The target is a transcriptional regulator of the PadR-like family, from Bacillota. The binder, a nanobody, is modelled against a site made of β-strands, the loop that joins them and the neighboring helical surface.

Target sequence: MDAQIKKGVIDMCILHIISKQDMYGYDVMKQMGALFPEVNDSTFYVILRRLNKEKLTEVYWGKDSNGPPRKYYHITEAGKNALVEDIDNWRKLIDIVSSIGI

Starting nanobody: EVQLVESGGGVVQPGGSLRLSCAASGFKIKYSSMSWVRQAPGKGPEWVSYILSSDGLIRYADSVKGRFTISRDNSKNTLYLQMNSLRPEDTALYYCAKPSQSPNDDYPRLSSQGTLVTVSS

A model of the two together, with the target as the first chain:
């Protein structure tokens, strides 16, 4: 799958899984890697850093069940708003493509 | 430069109370998540509590729930940990932590020496 076609879709997927519960970076890599096995883990890390820099997520040190504190990603209100908009645009795109028989 | 200075530790008997302070400079704690972490002698770091900036969510480790209270005073740029009903197992070096933007950090790095809490009879 072309990287430009995946751009934005990966962002939306990451925000979506984080919106269900706070996640530490390894769990994000694991879930996203299962969905996009052709995408390198380094790509997911770059996206996580960007989403945090854009304030769509907030990072914090929280509990890990078996070890030292871990860095968790929490979706912000801005992140929830961005996710809603991304899903709406994705649905509209699907409708457009479907309208011409694809 | 980001700096965090902890204070308020000391020696206290079981059942006692202490209030820890974390004075921050180089950033506004209002806009950052903040955590308390402790490290007992011979053990690795243990998360104690956090407070998030985005929605004010507060969480505690099970071992301290109901005894410890995290708070902040944004006008003084200071984070607090009120510790009540202290137990010998609370003996540790306590420090506050701000997360870095790097996704590669595995655990919080000490930015200061922390403040030592000793609970003994």
């Amino acid at each position: 799958m072309d990287a430009q076609i995946k751009k934005g879709v990966i962002d939306m997927c990451i925000l979506h899984i984080i919106s269900k519960q706070d996640m530490y970076g390894y769990d994000v890599m694991k879930q996203m890697g299962a969905l996009f096995p052709e995408v390198n883990d380094s790509t997911f890390y770059v996206i996580l850093r960007r989403l945090n820099k854009e304030k769509l997520t907030e990072v914090y040190w929280g509990k890990d069940s078996n070890g030292p504190p871990r860095k968790y990603y929490h979706i912000t209100e801005a992140g929830k708003n961005a996710l809603v908009e991304d899903i709406d645009n994705w649905r509209k795109l699907i409708d457009i493509v479907s309208s011409i028989g694809i | 430069e980001v700096q965090l200075v902890e204070s308020g530790g000391g020696v206290v008997q079981p059942g006692g109370s202490l209030r820890l302070s974390c004075a921050a400079s180089g950033f506004k704690i209002k806009y950052s998540s903040m955590s308390w972490v402790r490290q007992a002698p011979g053990k690795g770091p243990e998360w104690v509590s956090y407070i998030l900036s985005s929605d004010g969510l507060i969480r505690y480790a099970d071992s301290v729930k109901g005894r410890f209270t995290i708070s902040r005073d944004n006008s003084k740029n200071t984070l607090y940990l009120q510790m009540n009903s202290l137990r010998p197992e609370d003996t540790a070096l306590y420090y506050c932590a701000k997360p870095s933007q790097s996704p590669n950090d595995d655990y919080p790095r000490l930015s200061s020496q922390g403040t030592l809490v000793t609970v003994s009879s």

Residues are numbered sequentially along each chain, not by an antibody scheme. Every structure and every effect on binding described here is computed, not measured.

At the start, nanobody Ser33, Ser53 and Ser54 gather around target Glu58, while nanobody Leu52 and Pro99 lie against the target's strands. The nanobody's long third binding loop, CDR3, reaches target Tyr45, Pro69 and Lys71. Each mutant is built on and compared with the reference, the best design so far.

## Mutant 1: P108V

With P108V, in CDR3, predicted affinity rises, and this mutant becomes the reference. Valine keeps proline's contacts with target Trp61 and Pro69 and adds a backbone hydrogen bond to Pro69, using an amide hydrogen that proline lacks. Nearby, binder Asp106 pairs its backbone with that of target Lys71, and binder Tyr107 meets target Arg70. Binder Ser100 and Asp105 give up some contact, but the loop appears to fit better along the target's strand.

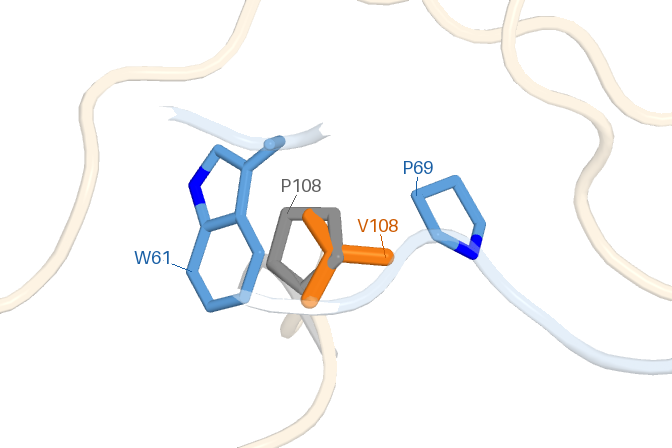
P108V beside target Trp61 and Pro69, with the old side chain in gray, the new one in orange and target residues in blue. In every panel, a dashed line is a polar contact in that particular model; the text follows the consensus of the predictions, so the two can differ.

## Mutant 2: S33Q/L52A

S33Q/L52A is computed to be strongly unfavorable. In the reference, binder Ser33 hydrogen-bonds to target Glu58 and the Val59 backbone, while binder Leu52 rests against target Glu58, Tyr60 and His74. The mutant has no reliable modelled placement. Glutamine may crowd a tight spot, or alanine may leave a gap.

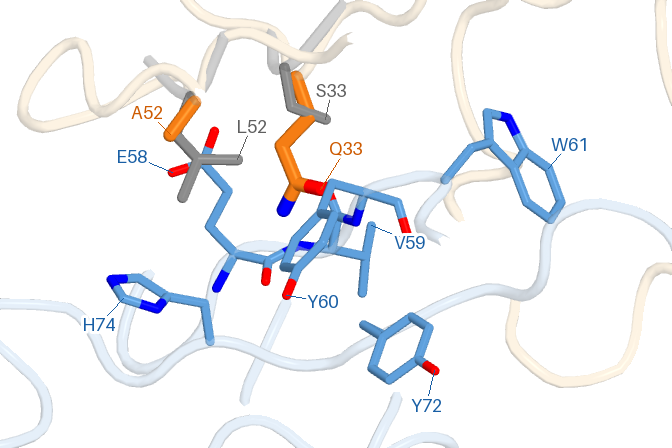
S33Q/L52A laid onto the reference pose, near target Glu58, Val59, Tyr60 and His74.

## Mutant 3: S54N/Y107L

Predicted affinity falls sharply with S54N/Y107L. Binder Asn54 lacks serine's side-chain hydrogen bond to target Glu58. Binder Leu107 gives up tyrosine's contacts with target Pro68 and Arg70 and only grazes Trp61, while the flanking binder residues 106 and 108 lose their backbone bonds to the target. Either change could be responsible.

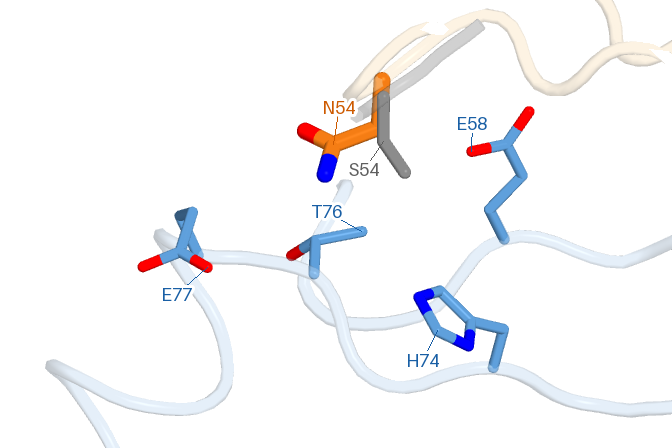
S54N with target Glu58, His74, Thr76 and Glu77.

## Mutant 4: S33D/S102P

S33D/S102P brings a large drop in predicted affinity, and no trustworthy complex emerges. Aspartate at binder position 33 would put a negative charge beside target Glu58. Proline could distort CDR3 where the Ser102 backbone bonds to target Lys71. Both explanations are inferred from the reference alone.

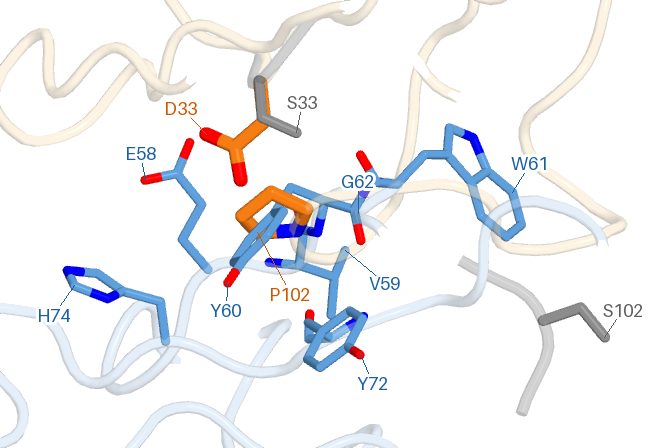
S33D/S102P laid onto the reference pose, with target Glu58, Val59, Tyr60 and Trp61.

## Mutant 5: S102R/V108L

S102R/V108L leaves predicted affinity about level, so the reference stays. Binder residue 102 still holds target Lys71 through its backbone, which may explain why such a different side chain is tolerated. Binder Leu108 covers target Trp61 and Pro69 as valine does, although its backbone bond to Pro69 is missing here.

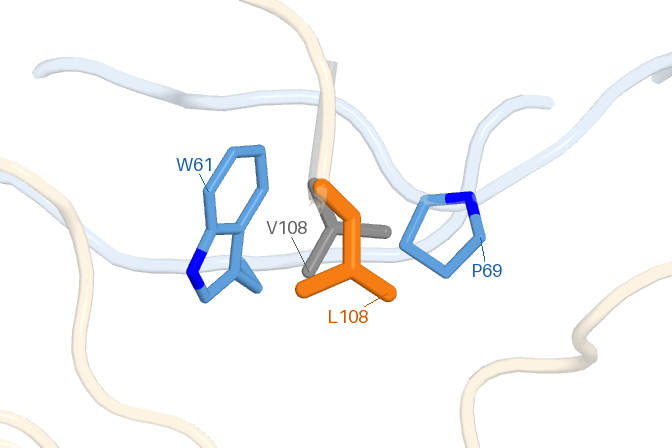
V108L next to target Trp61 and Pro69.

## Mutant 6: S102D/D106E

S102D/D106E is computed to be favorable, and both changes are carried forward. Binder Glu106 retains the backbone pairing with target Lys71 and, one carbon longer than aspartate, adds a salt bridge to target Arg70 and a hydrogen bond to target Tyr45. Binder Asp102 simply keeps its backbone bond to Lys71. The contacts point toward glutamate's reach, though neither change is tested alone.

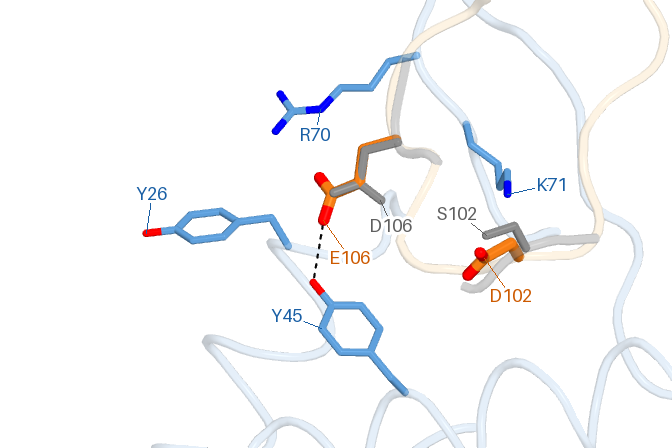
S102D/D106E among target Tyr26, Tyr45, Arg70 and Lys71.

## Mutant 7: Y107M

Y107M makes predicted affinity fall steeply. Methionine still touches target Pro68 but loses tyrosine's contact with Arg70. The effect spreads: binder Glu106 loses its salt bridge, and both it and Val108 lose their backbone bonds to the target. The tyrosine ring probably braces this whole stretch of CDR3 in a way that a flexible chain cannot.

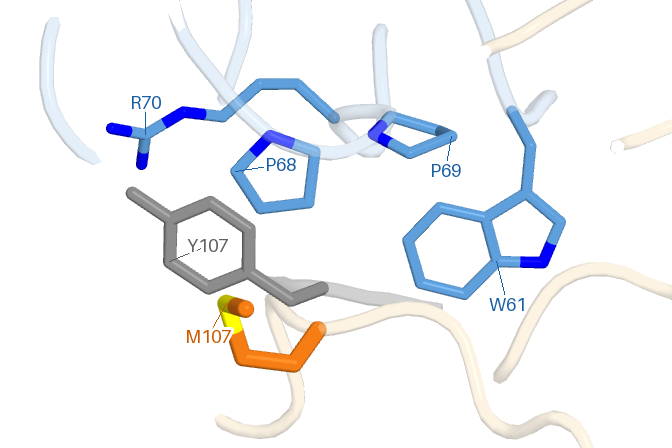
Y107M with target Trp61, Pro68, Pro69 and Arg70.

## Mutant 8: S53A/R109S

The pair S53A/R109S is computed to be highly unfavorable. Without a hydroxyl, binder Ala53 holds target Glu58 only through its backbone, and binder Ser33 also lets go of that glutamate. Binder position 109 makes no lasting target contact before or after. The weakened Glu58 network is the visible suspect, but an indirect role for Arg109 remains possible.

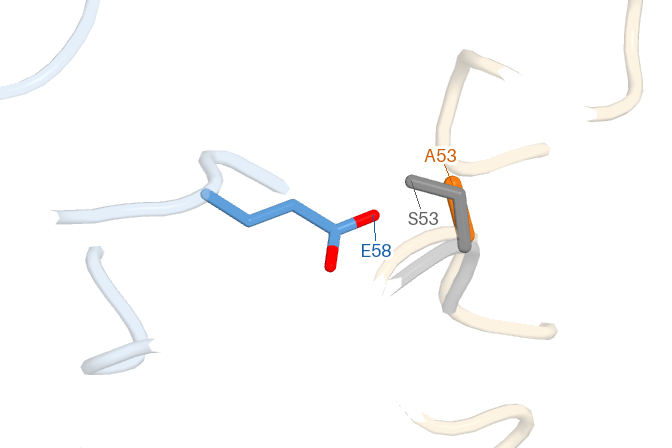
S53A beside target Glu58.

## Mutant 9: P99F/D105W

For P99F/D105W, predicted affinity falls a long way, and the binding position becomes uncertain. In the reference, binder Pro99 lies against target Val59, Tyr60 and Trp61, and the backbone of binder Asp105 bonds to target Lys71. There may be no room for a bulky aromatic ring at one or both positions.

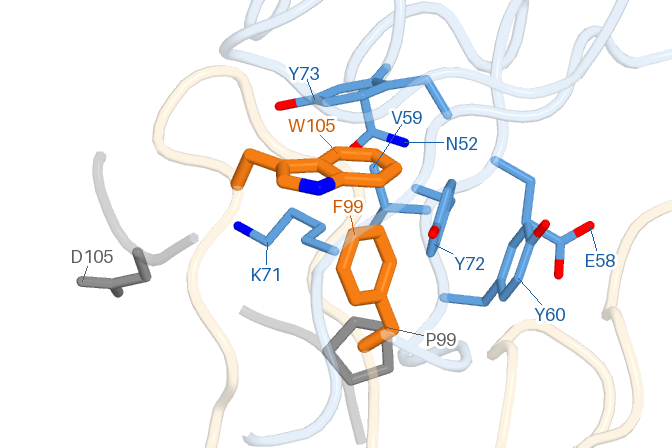
P99F/D105W laid onto the reference pose, near target Val59, Tyr60, Lys71 and Tyr73.

## Mutant 10: L52R

Predicted affinity falls with L52R. Arginine preserves leucine's contacts and even adds a salt bridge to target Asp22 and a hydrogen bond to target His74. However, binder Asp55 loses its own bond to His74, and binder Ser33 rearranges its hold on target Glu58. The new polar contacts apparently do not repay the disturbance to existing ones.

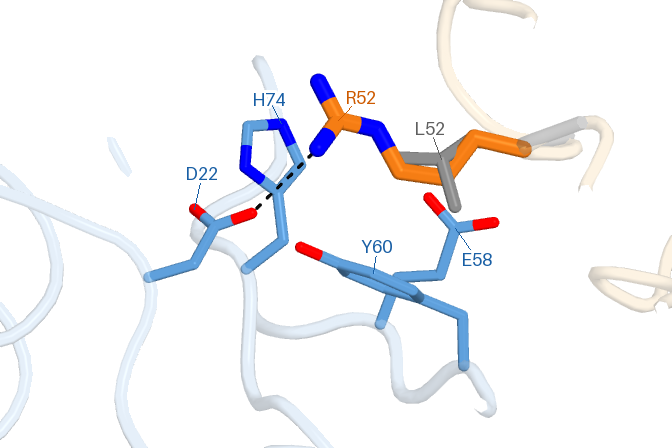
L52R with target Asp22, Glu58, Tyr60 and His74.

## Mutant 11: L52F

L52F is computed to be very unfavorable, with no dependable bound arrangement. Phenylalanine is hydrophobic like leucine, so shape is the likelier problem. Its rigid ring may not fit the surface formed by target Glu58, Tyr60 and His74.

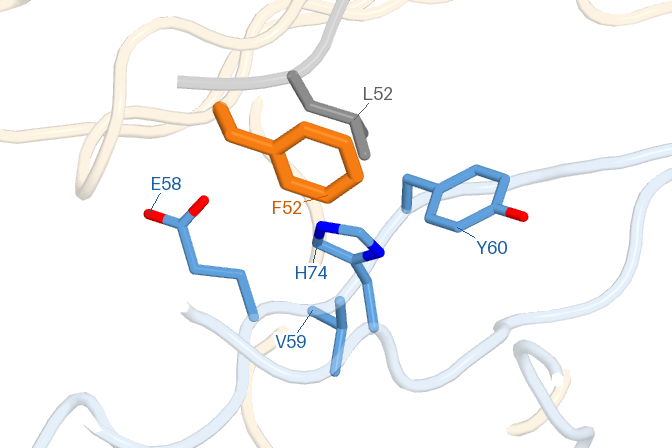
L52F near target Glu58, Val59, Tyr60 and His74.

## Mutant 12: S54R/Q101M

S54R/Q101M lowers predicted affinity. Binder Arg54 gives up the hydroxyl bond to target Glu58 and brings a positive charge close to target Lys55. Binder Ser33 also loses its backbone bond to Glu58. Binder residue 101 only brushes the target as either glutamine or methionine, so position 54 offers the more plausible explanation.

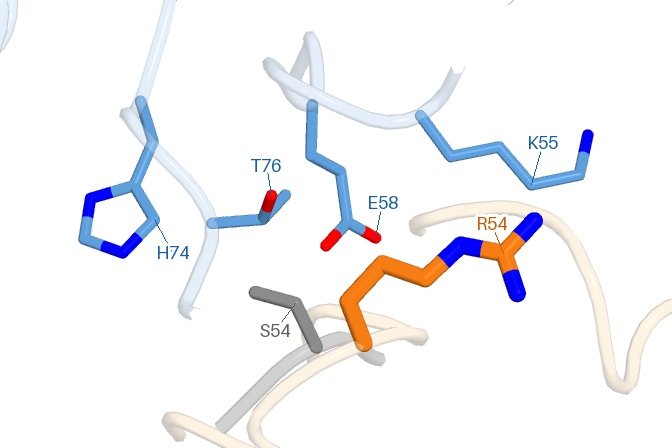
S54R among target Lys55, Glu58, His74 and Thr76.

## Mutant 13: L52Y/N104M

With L52Y/N104M, predicted affinity falls sharply, and the nanobody cannot be placed with confidence. Binder Asn104 only skims target Tyr45 in the reference, whereas Leu52 sits against the target's strands. The result echoes L52F and suggests that position 52 does not accept a ring, though methionine may contribute.

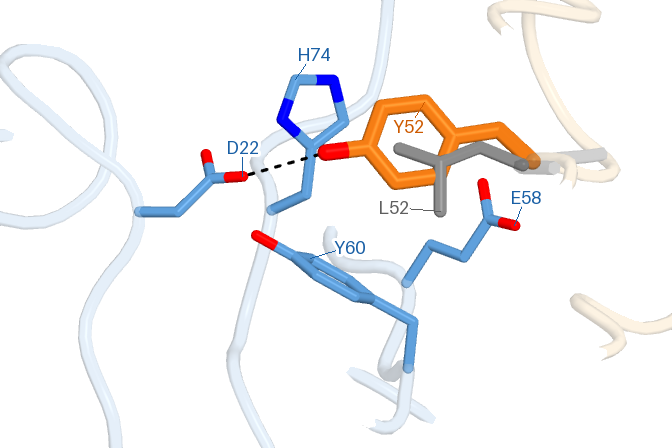
L52Y with target Asp22, Glu58, Tyr60 and His74.

## Mutant 14: S100T/N104R

Predicted affinity rises with S100T/N104R, which becomes the reference. Binder Thr100 keeps serine's backbone bond to target Lys71 and adds a side-chain hydrogen bond to it. Binder Arg104 lies against target Tyr45, which asparagine hardly reaches, and arginine's long chain and flat charged tip generally suit aromatic rings. Binder Pro103 also gains contact with target Leu48. The benefit could come from either change or both.

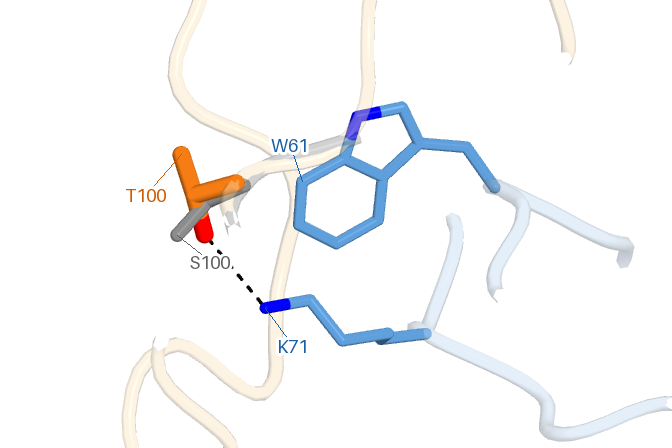
S100T beside target Trp61 and Lys71.

## Mutant 15: L52I/Y107W

L52I/Y107W is computed to be strongly unfavorable. Binder Ile52 touches the same residues as leucine, but binder Trp107 leaves target Arg70 for Trp61 and Pro69, while keeping Pro68. Binder Glu106 loses its salt bridge, and both it and Asp105 lose backbone bonds to target Lys71. The resemblance to Y107M suggests that even another aromatic residue cannot stand in for tyrosine, although isoleucine may share the blame.

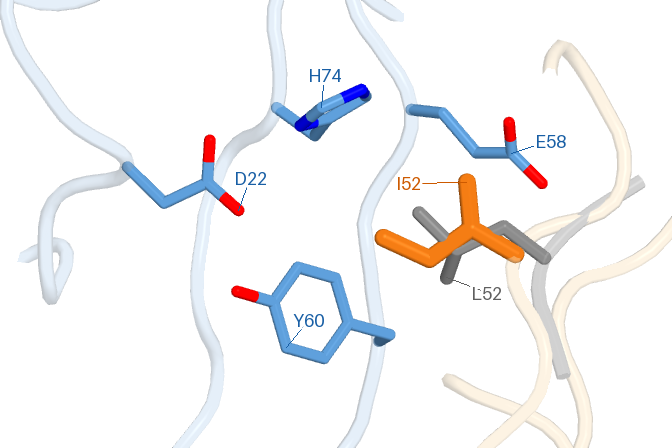
L52I near target Asp22, Glu58, Tyr60 and His74.

## Mutant 16: P99V

A large fall in predicted affinity follows P99V. Valine meets target Val59, Tyr60 and Trp61 just as proline does, so the contacts do not explain the result. Proline's constrained backbone may help set the shape of CDR3.

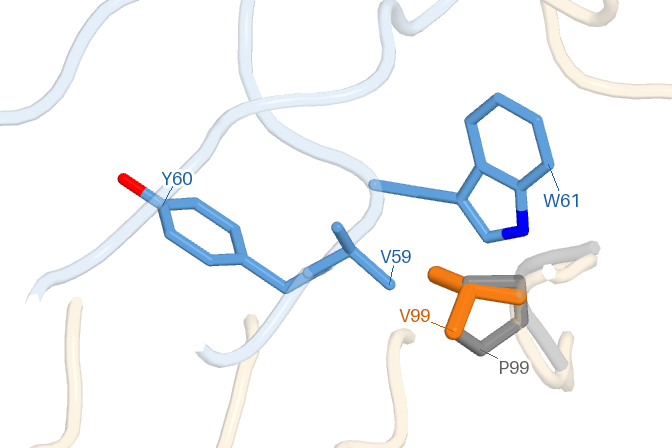
P99V with target Val59, Tyr60 and Trp61.

## Mutant 17: S32D/V108L

S32D/V108L is computed to be unfavorable. Binder Leu108 keeps valine's contacts, this time including the backbone bond, but binder Pro99 loses touch with target Trp61. Binder residue 32 stays at the fringe of target Glu58. Since leucine is tolerated in mutant 5, repulsion between Asp32 and Glu58 is a reasonable but unproven explanation.

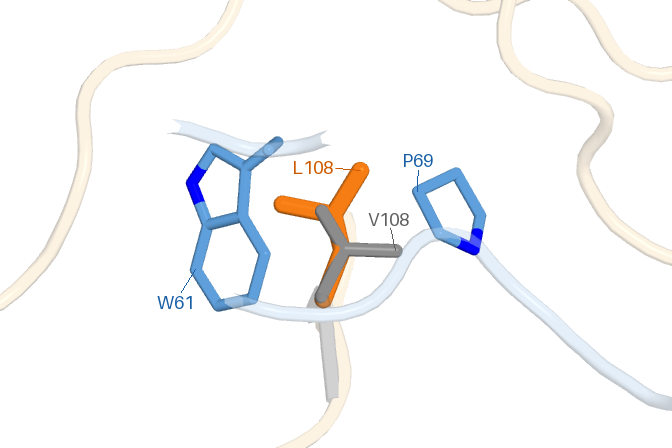
V108L alongside target Trp61 and Pro69.

## Mutant 18: S54E/P103A

With S54E/P103A, predicted affinity falls. Binder Glu54 trades serine's side-chain bond to target Glu58 for one to the backbone of target Glu77, placing a negative charge among acidic residues. Binder Ala103 still touches target Tyr45 and Leu48 but loses proline's contact with Arg49, and it may loosen the loop. The costs cannot be separated.

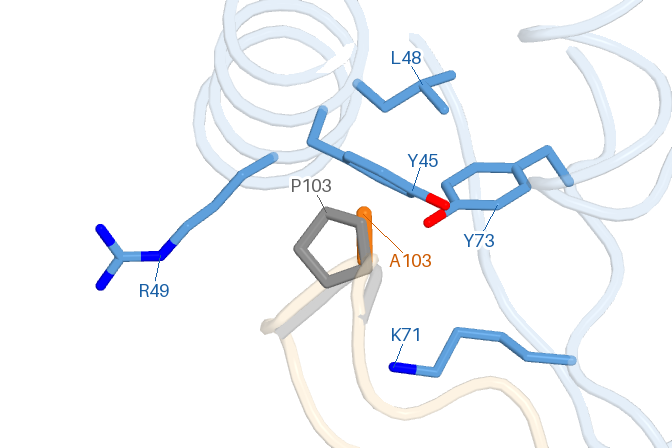
P103A with target Tyr45, Leu48 and Arg49.

## Mutant 19: Q101D

Q101D is computed to be roughly neutral and is not kept. Glutamine makes only glancing contact with target Arg49, Asn52 and Lys71, while aspartate forms a salt bridge with Arg49. The cost of drawing water away from the charges may cancel their attraction.

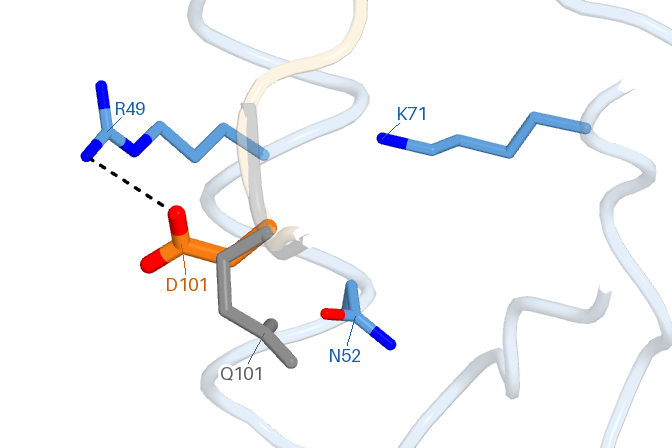
Q101D near target Arg49, Asn52 and Lys71.

## The final design

The best design is mutant 14, which carries S100T/S102D/N104R/D106E/P108V, all in CDR3. Its predicted affinity is far higher than that of the starting nanobody, and its interface is modelled with confidence.

Final sequence: EVQLVESGGGVVQPGGSLRLSCAASGFKIKYSSMSWVRQAPGKGPEWVSYILSSDGLIRYADSVKGRFTISRDNSKNTLYLQMNSLRPEDTALYYCAKPTQDPRDEYVRLSSQGTLVTVSS

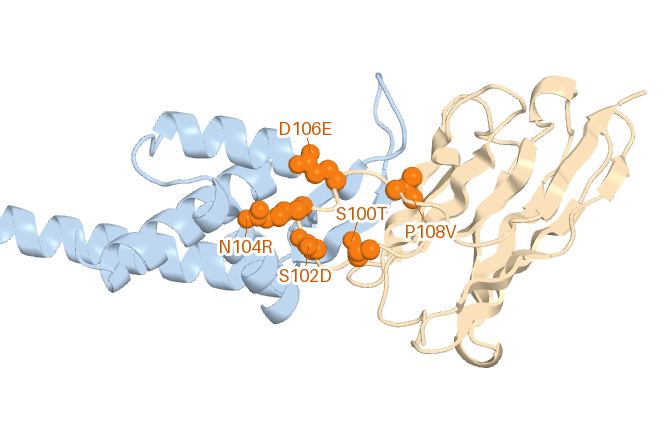
The whole final complex, with the target in pale blue, the nanobody in pale orange and side chains that differ from the start as orange spheres.

## What this target wants

Around target Glu58, the predictions favor small, neutral hydrogen-bond donors: serines at binder positions 33, 53 and 54. Against the target's strands, they favor leucine at binder position 52 and proline at 99.

Along target Pro68 to Lys71, they favor a CDR3 that pairs backbone to backbone. On the binder, that means a glutamate at 106 long enough to reach target Arg70, tyrosine at 107, and an aliphatic residue with a free amide hydrogen, such as valine, at 108. Binder Thr100 supplies a hydroxyl for target Lys71, and binder Pro103 and Arg104 cover the helix around target Tyr45. Binder positions 101 and 102 look more permissive.

The predictions argue against aromatic rings or arginine at binder position 52, larger or charged replacements for the serines around target Glu58, and swapping out binder Pro99 or Tyr107. An extra salt bridge is not enough by itself: the favored changes add contacts while leaving the Glu58 network and the backbone pairing intact.